# Redesigning a minibinder for an archaeal FAS1 domain-containing protein

The target is a FAS1 domain-containing protein from Euryarchaeota.

Target sequence: MTPMAMKSIFETAREDSRLSTSVAMLQAGGLAEALSGGGEYTALFPTNEAYSTFPEEVLDAVMDDRERIEGMVLYHVIQGKLTTRELARMEAIRTLQGDHLDISGSPETMRLNDAAVIQPDVECTNGIYHVIDRVLLPRAVEARVRR

Starting binder sequence: GVVEWILENFPKISEEILRRVRENDPEGYEQSLEEIREAREEIEQNPEEYEQMLAYVELKYSYRFERALRRQ

A model of the two together, with the target as the first chain:
């Protein structure tokens, strides 16, 4: 087994077949280049299964509007490289979209809003990502669409 | 035409998918083709965003076609 050189967030996520929808969302939302290059980011990637359980009516509305895809993608990205151990010291953190994520649990049992972190701390050349089991929406938007 | 352009640019949208959608939902199929034709014009006018716009069109319409086939 040859050790592989560490890659950017985008390149690493693209190699994980569980994350193909998240990668497609990054590309459609215009963040593939940013997450392929310099800077330091924390990305939160729902699995394909997470997308399959997301409400179809909401996903329809998102898919109809490029700006909604962009906003959804930005809500899954945080400025800076943050492990779950670092995130666990906080109660909330602002995303690139502008709204906050609520943080709960220990580094090992972490939830971001209602999403569980199922694979934490995947290190990349330009940051880190965490694999999560639900698609994230801002709390105000989530309350409106899940009533 | 637009069908050939779809097949050349969007690996997730196969000729069989298009055939099945046309057979099961001909109005939705024709509407989607018209929307994609319009998107193609916008894409060709915006070379700086070419790859992002292609990714958006593929994501949107592969999702819509898959749902149309599930509902039928």
């Amino acid at each position: 087994m040859t050790p592989m050189a560490m890659k950017s967030i985008f390149e690493t996520a693209r190699e994980d077949s569980r994350l193909s929808t998240s990668v497609a969302m990054l590309q459609a939302g215009g963040l593939a280049e940013a997450l392929s290059g310099g800077g330091e980011y924390t990305a939160l990637f729902p699995t394909n299964e997470a997308y399959s359980t997301f409400p179809e009516e909401v996903l329809d509305a998102v898919m109809d509007d490029r700006e909604r895809i962009e906003g959804m993608v930005l809500y899954h990205v945080i400025q800076g490289k943050l492990t779950t151990r670092e995130l666990a010291r906080m109660e909330a953190i602002r995303t690139l979209q502008g709204d906050h994520l609520d943080i709960s649990g220990s580094p090992e049992t972490m939830r971001l809003n209602d999403a569980a972190v199922i694979q934490p701390d995947v290190e990349c050349t330009n940051g880190i990502y965490h694999v999560i089991d639900r698609v994230l929406l801002p709390r105000a938007v989530e309350a409106r669409v899940r009533r | 035409g637009v069908v050939e352009w779809i097949l050349e640019n969007f690996p997730k949208i196969s000729e069989e998918i298009l055939r099945r959608v046309r057979e099961n939902d001909p109005e939705g199929y024709e509407q989607s083709l018209e929307e994609i034709r319009e998107a193609r014009e916008e894409i060709e006018q915006n070379p700086e965003e070419y790859e992002q716009m292609l990714a958006y069109v593929e994501l949107k319409y592969s999702y819509r076609f898959e749902r149309a086939l599930r509902r039928q």

All structures and outcomes here are computed predictions, not laboratory measurements.

## The aromatic contact and the charged end of helix 4

Problem: Y56F changes the binder's Tyr56, which rests against target Ala28, Arg66 and Ile69 and hydrogen-bonds to the Met63 backbone. R71H replaces an arginine with no stable target contact. Would this mutant outcompete the starting design?

Solution: Yes, it is predicted to, and it becomes the baseline. Phe56 lies against target Asp64, Asp65, Arg66 and Ile69, while His71 hydrogen-bonds to target Glu56. The ring may sit comfortably without its hydroxyl, or the new hydrogen bond may supply the gain.

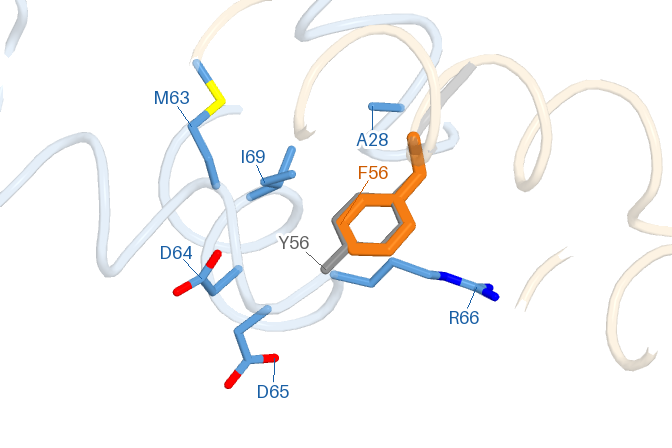
Y56F near target Met63, Arg66 and Ile69, with the old side chain gray, the new one orange and target residues blue. Each close-up shows one of several predicted models, with close polar atoms joined by dashes; some don't hold up in repeat predictions, and the text doesn't count them.

Problem: K60A removes a lysine touching target Met63 and Asp64. R67L removes an arginine that leans on target Glu56 and forms a salt bridge with Asp60. Do they leave the target more firmly bound in the prediction?

Solution: No, the expected hold is far weaker, and the baseline stays. The binder cannot be placed reliably. Losing positive charge beside an acidic patch is a likely cause.

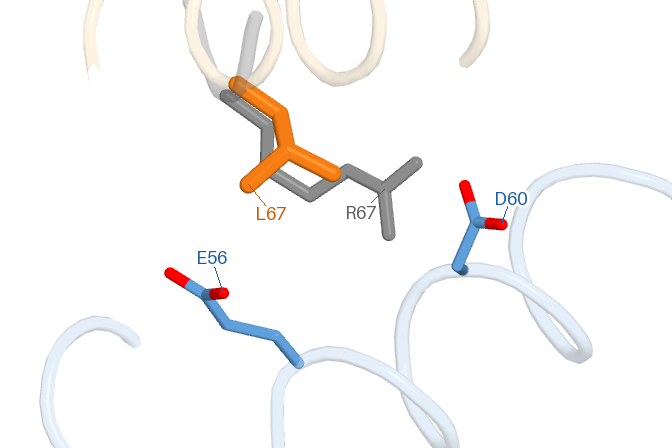
R67L laid onto the earlier design's pose, beside target Glu56 and Asp60.

Problem: R67E and H71E put glutamates where the binder's Arg67 pairs with target Asp60 and its His71 bonds to target Glu56. Would swapping the baseline for this mutant improve our hit?

Solution: No, the prediction is a large setback. Glu67 sits close to target Glu56 and Asp60, Glu71 finds no lasting partner, and binder Lys60 leaves target Met63. Repulsion between negative side chains probably replaces the earlier attraction.

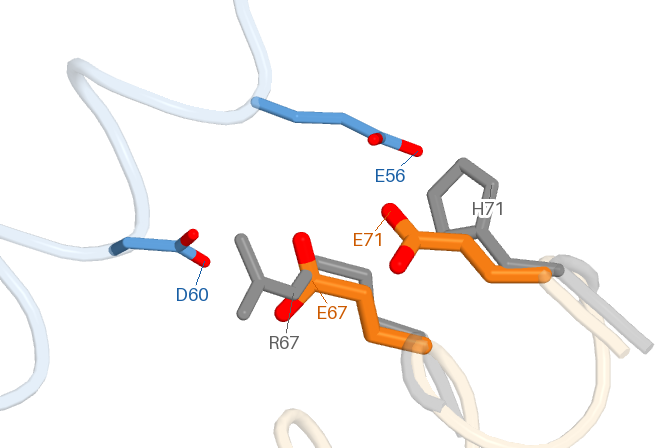
R67E and H71E with target Glu56 and Asp60.

## Along the contact face of helix 4

Problem: Q52L replaces a glutamine that touches target Ala28 and Gly30 and hydrogen-bonds to Glu70 and the Ala28 backbone. Y63S replaces a tyrosine that covers target Leu59, Asp60 and Met63 and bonds to the Glu56 backbone. Does this weaken or strengthen the modelled association?

Solution: It weakens it greatly in the prediction, leaving no trustworthy arrangement. Leucine's side chain cannot hydrogen-bond, and serine cannot fill a ring's space, so either loss could be responsible.

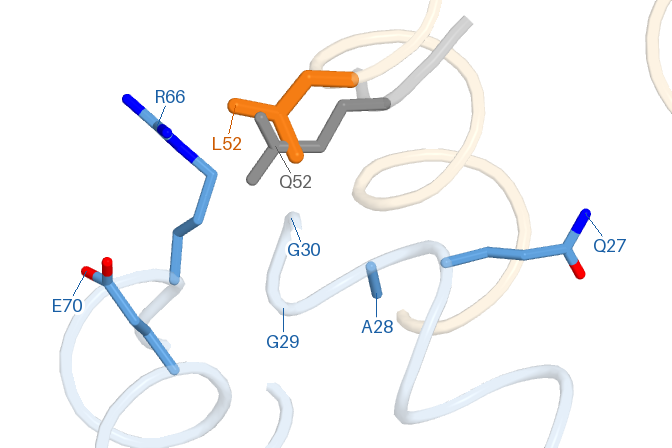
Q52L near target Ala28, Gly30 and Glu70.

Problem: Q52W and Y63H put aromatic rings at the same sites, replacing the glutamine beside target Ala28 and the tyrosine over target Leu59 and Met63. Would this mutant outcompete the baseline?

Solution: No, it is expected to lose by a wide margin. Trp52 only grazes target Gln27 and Ala28, though His63 still meets target Leu59 and Met63 and hydrogen-bonds to Asp60. Binder Lys60 gains a salt bridge to target Asp64, while binder Glu49 loses its bridge to Arg66. Tryptophan may be too bulky to settle where glutamine does.

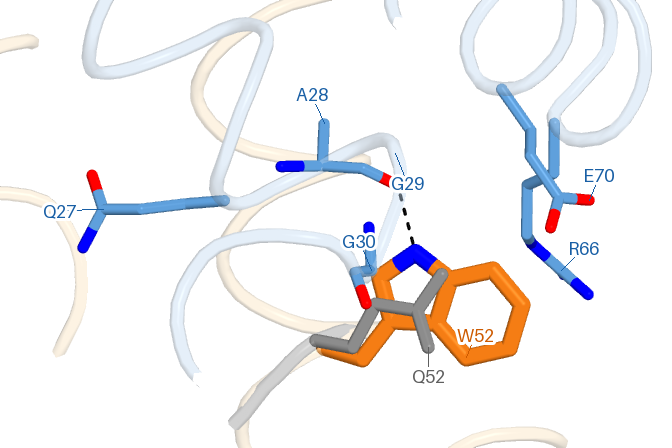
Q52W near target Gln27, Ala28 and Arg66.

Problem: A55F enlarges an alanine touching target Gln27 and Ala28. F56Y restores the hydroxyl on the ring beside target Asp64, Asp65, Arg66 and Ile69. Is the target predicted to be held more firmly?

Solution: No, about as firmly by this prediction, so neither replacement is kept. Phe55 touches target Gln27, Tyr56 regains its bond to the target's Met63 backbone, and binder Lys60 pairs with target Asp64. The replacements could each be neutral, or their effects could cancel.

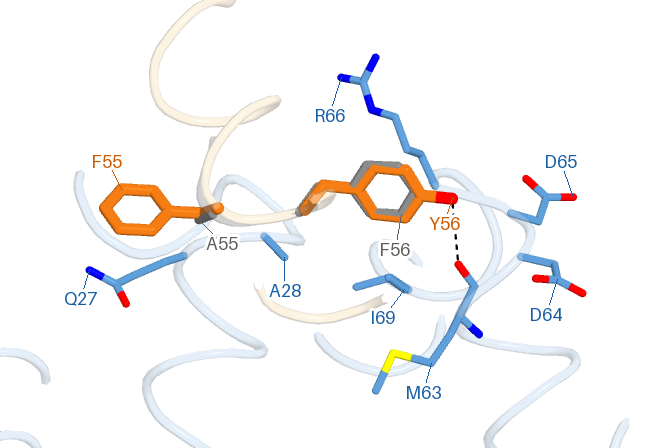
F56Y and A55F with target Gln27, Met63, Arg66 and Ile69.

## On and around the contact face

Problem: Q45A in helix 3 and Y61F in helix 4 change binder residues with no persistent target contact. Would adopting them improve our hit?

Solution: Yes, it is a computed improvement, and both join the baseline. Neither new residue engages the target, and binder Lys60 loses its contact with target Met63. The contacts do not explain the gain, though alanine's preference for helices might help the fold.

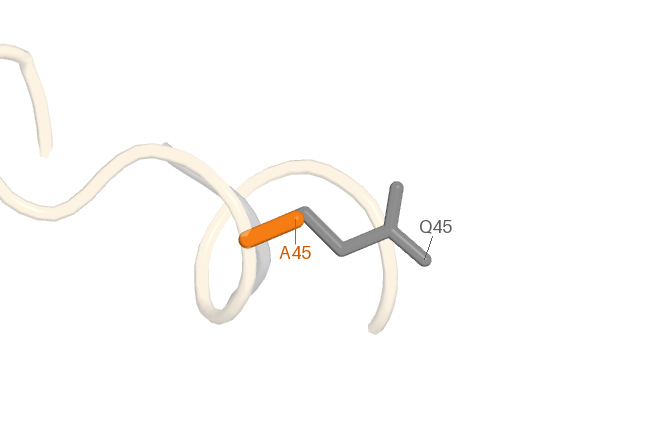
Q45A, with no target residue close enough to draw.

Problem: Y63M removes the ring that covers target Leu59, Asp60 and Met63 and hydrogen-bonds to Asp60 and the Glu56 backbone. R70N replaces an arginine paired with target Glu56. Does the predicted association weaken or strengthen?

Solution: It is predicted to weaken sharply. The binder's new Met63 reaches only target Leu59, Asn70 has no steady partner, and binder Lys60 slips off target Asp64. A flexible hydrophobic chain seems a poor substitute for tyrosine, but the lost charge may matter too.

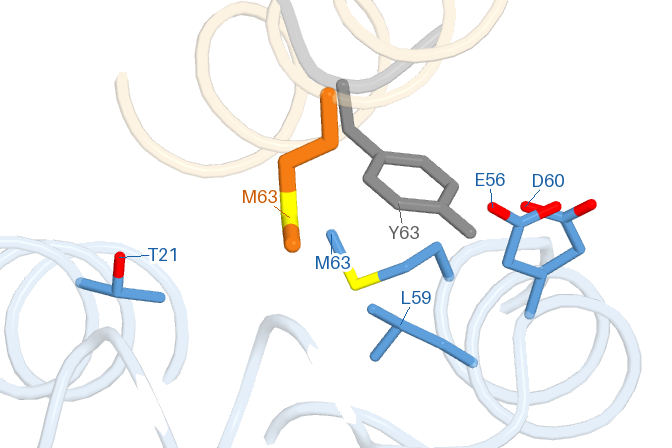
Y63M with target Glu56, Leu59, Asp60 and Met63.

Problem: K12A, F56Y, K60R and R67V arrive together. In the baseline, Lys12 brushes target Ser20 and Ala24, Phe56 nestles by target Arg66 and Ile69, Lys60 touches target Asp64, and Arg67 forms salt bridges with target Glu56 and Asp60. Would this mutant win a competition with the baseline?

Solution: No, it is predicted to lose heavily, with no dependable binding geometry. Valine cannot replace Arg67's salt bridges and is a poor helix former, making it a plausible but unproven culprit.

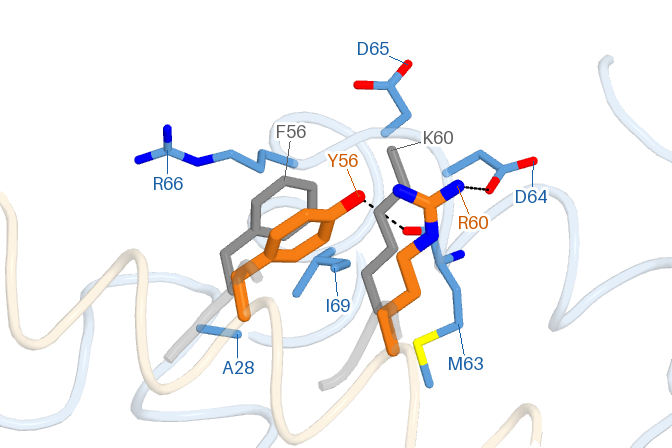
F56Y and K60R near target Met63, Asp64 and Arg66.

Problem: F56Y adds a hydroxyl to the ring touching target Ala28, Asp64, Asp65, Arg66 and Ile69. F61Y adds one to a ring outside the interface. Do they leave the target more firmly bound in the model?

Solution: No, the modelled hold is less firm, so both phenylalanines stay. Tyr56 bonds to the target's Met63 backbone but gives up Asp64 and Asp65, and binder Lys60 also loses Asp64. The hydrogen bond may not repay the lost packing, although position 61 could contribute.

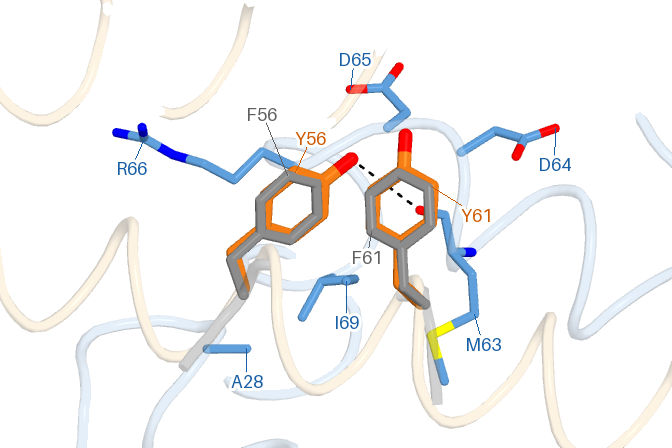
F56Y and F61Y with target Met63, Asp64, Asp65 and Arg66.

Problem: E49Y replaces the loop glutamate that forms a salt bridge with target Arg66, and F56V shrinks the side chain lying against that same arginine and Ile69. Would this swap improve our hit?

Solution: No, it is a major predicted setback, and the binder's placement becomes uncertain. Target Arg66 probably loses both its charge partner and a broad surface to lie against.

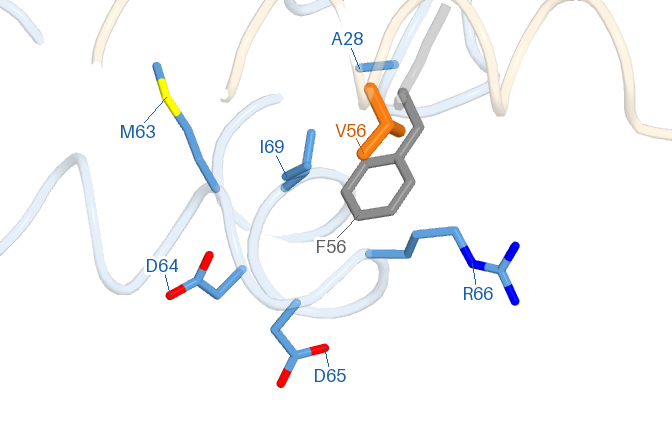
F56V near target Asp64, Arg66 and Ile69.

Problem: Q52V replaces the glutamine bonded to the target's Ala28 backbone, and Y63I replaces the tyrosine bonded to target Asp60 and the Glu56 backbone. Does this strengthen or weaken the computed association?

Solution: The computed association is much weaker, and no convincing complex emerges. Both new side chains branch close to the backbone and lack polar groups, so they may cost helix stability as well as hydrogen bonds.

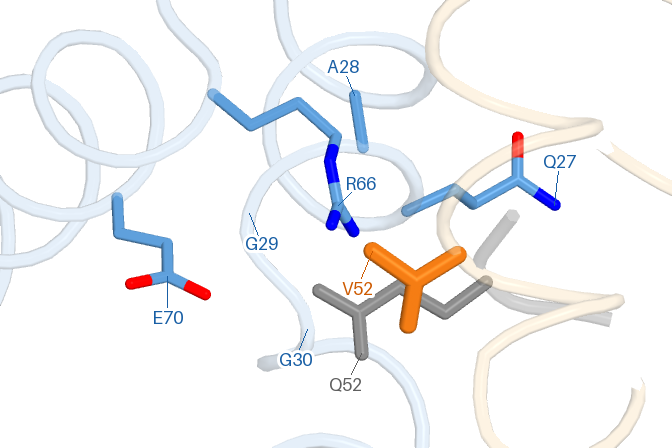
Q52V near target Ala28, Gly30 and Glu70.

## The supporting helices and the center of the interface

Problem: E15A and I17L in helix 2, G28L in helix 3 and A68F in helix 4 all change binder residues without regular target contacts. Would this mutant outcompete the baseline?

Solution: Yes, the prediction says it would, and all four replacements carry forward. None makes a lasting contact, so the interface offers no direct explanation. Replacing a helical glycine or improving internal packing might steady the binder, but no single replacement can take the credit.

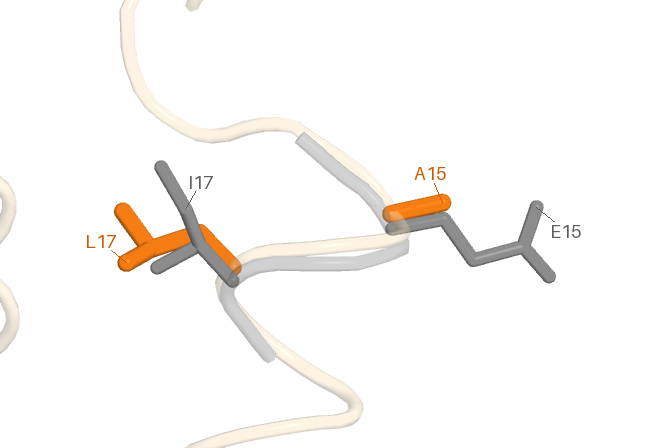
E15A and I17L, with no target residue near enough to show.

Problem: F56A strips away the ring beside target Asp64, Asp65, Arg66 and Ile69. R64P replaces an arginine paired with target Asp64. Is the target expected to be bound more firmly?

Solution: No, far less firmly in the prediction, which cannot position the binder with confidence. Alanine probably leaves a gap, while proline removes a charge and may kink the contact helix.

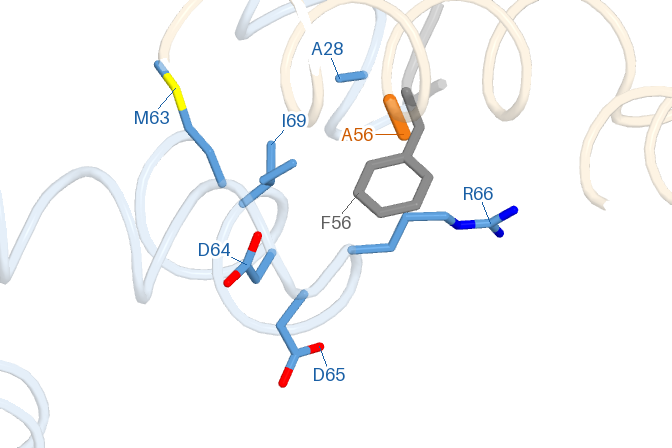
F56A with target Asp64, Asp65, Arg66 and Ile69.

Problem: L59V shortens the binder leucine resting on target Ala24, Met25, Ala28 and Met63. Y63K replaces the tyrosine over target Leu59, Asp60 and Met63. Would trading the baseline for this mutant improve our hit?

Solution: No, the computed setback is large, and the binding arrangement is unresolved. Valine may fall short of the hydrophobic patch, and lysine's charge, though suited to an acidic neighborhood, may not make up for a missing ring.

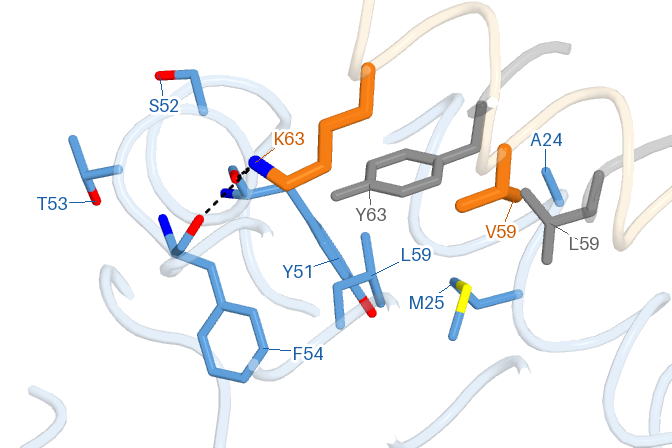
L59V and Y63K with target Ala24, Met25, Phe54 and Leu59.

Problem: K12E, A15E, Q52I and Y63K are combined. Binder Lys12 skims target Ser20 and Ala24, and binder Ala15 has no stable contact. Gln52 bonds to target Ala28 and Glu70, and Tyr63 to target Asp60. Does the modelled association weaken or strengthen?

Solution: It is predicted to weaken greatly, so the baseline stands. The binder shifts, with Ile52 against target Ala28, Ile69 and Val73, and Lys63 against target Tyr51, Ser52 and Phe54, where it makes backbone hydrogen bonds. Neither new glutamate engages. Binder Phe56 trades target Asp64 and Asp65 for Met25. The new contacts apparently cannot compensate for those abandoned.

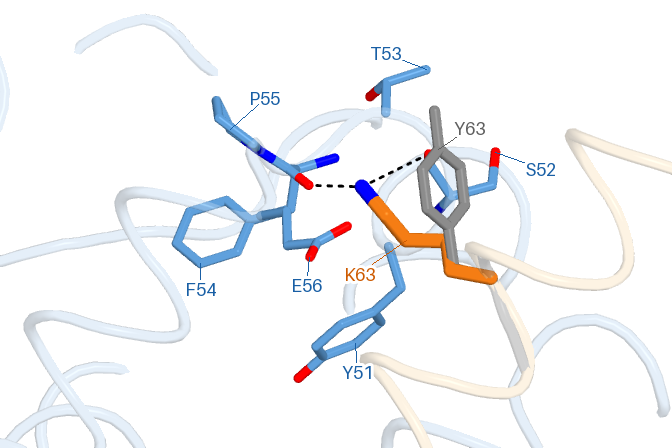
Y63K near target Tyr51, Ser52 and Phe54, with the old binder laid onto the new pose.

## What this target wants from a binder

The best design carries E15A, I17L, G28L, Q45A, Y56F, Y61F, A68F and R71H. It is predicted to be far better than the start, with a confidently modelled interface.

Final binder sequence: GVVEWILENFPKISAELLRRVRENDPELYEQSLEEIREAREEIEANPEEYEQMLAFVELKFSYRFERFLRHQ

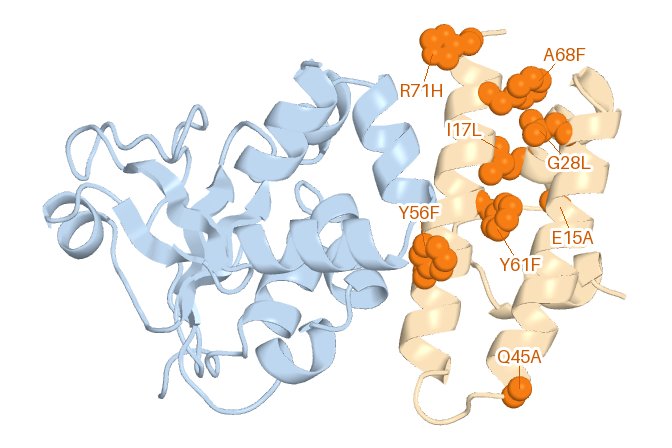
The final complex, with the target pale blue, the binder pale orange and side chains that differ from the start as orange spheres.

The predictions favor an interface carried by helix 4, with a hydrophobic center. Binder Phe56 lies against target Arg66 and Ile69, binder Leu59 covers target Ala24, Met25, Ala28 and Met63, and binder Tyr63 combines ring packing with a hydrogen bond to target Asp60.

Around that center, they favor matched polar groups. At one end, binder Glu49 pairs with target Arg66, and binder Gln52 bonds to target Ala28 and Glu70. At the other, binder Arg64, Arg67, Arg70 and His71 meet the target's acidic Glu56, Asp60 and Asp64. More hydrophobic or helix-friendly residues away from the interface are also worth exploring.

Because every mutant combines replacements, preferences at single positions remain inferences. Taken together, the predictions argue against losing the ring at binder position 56, replacing Gln52 and Tyr63, removing or reversing positive charge opposite the acidic patch, and putting proline in the contact helix.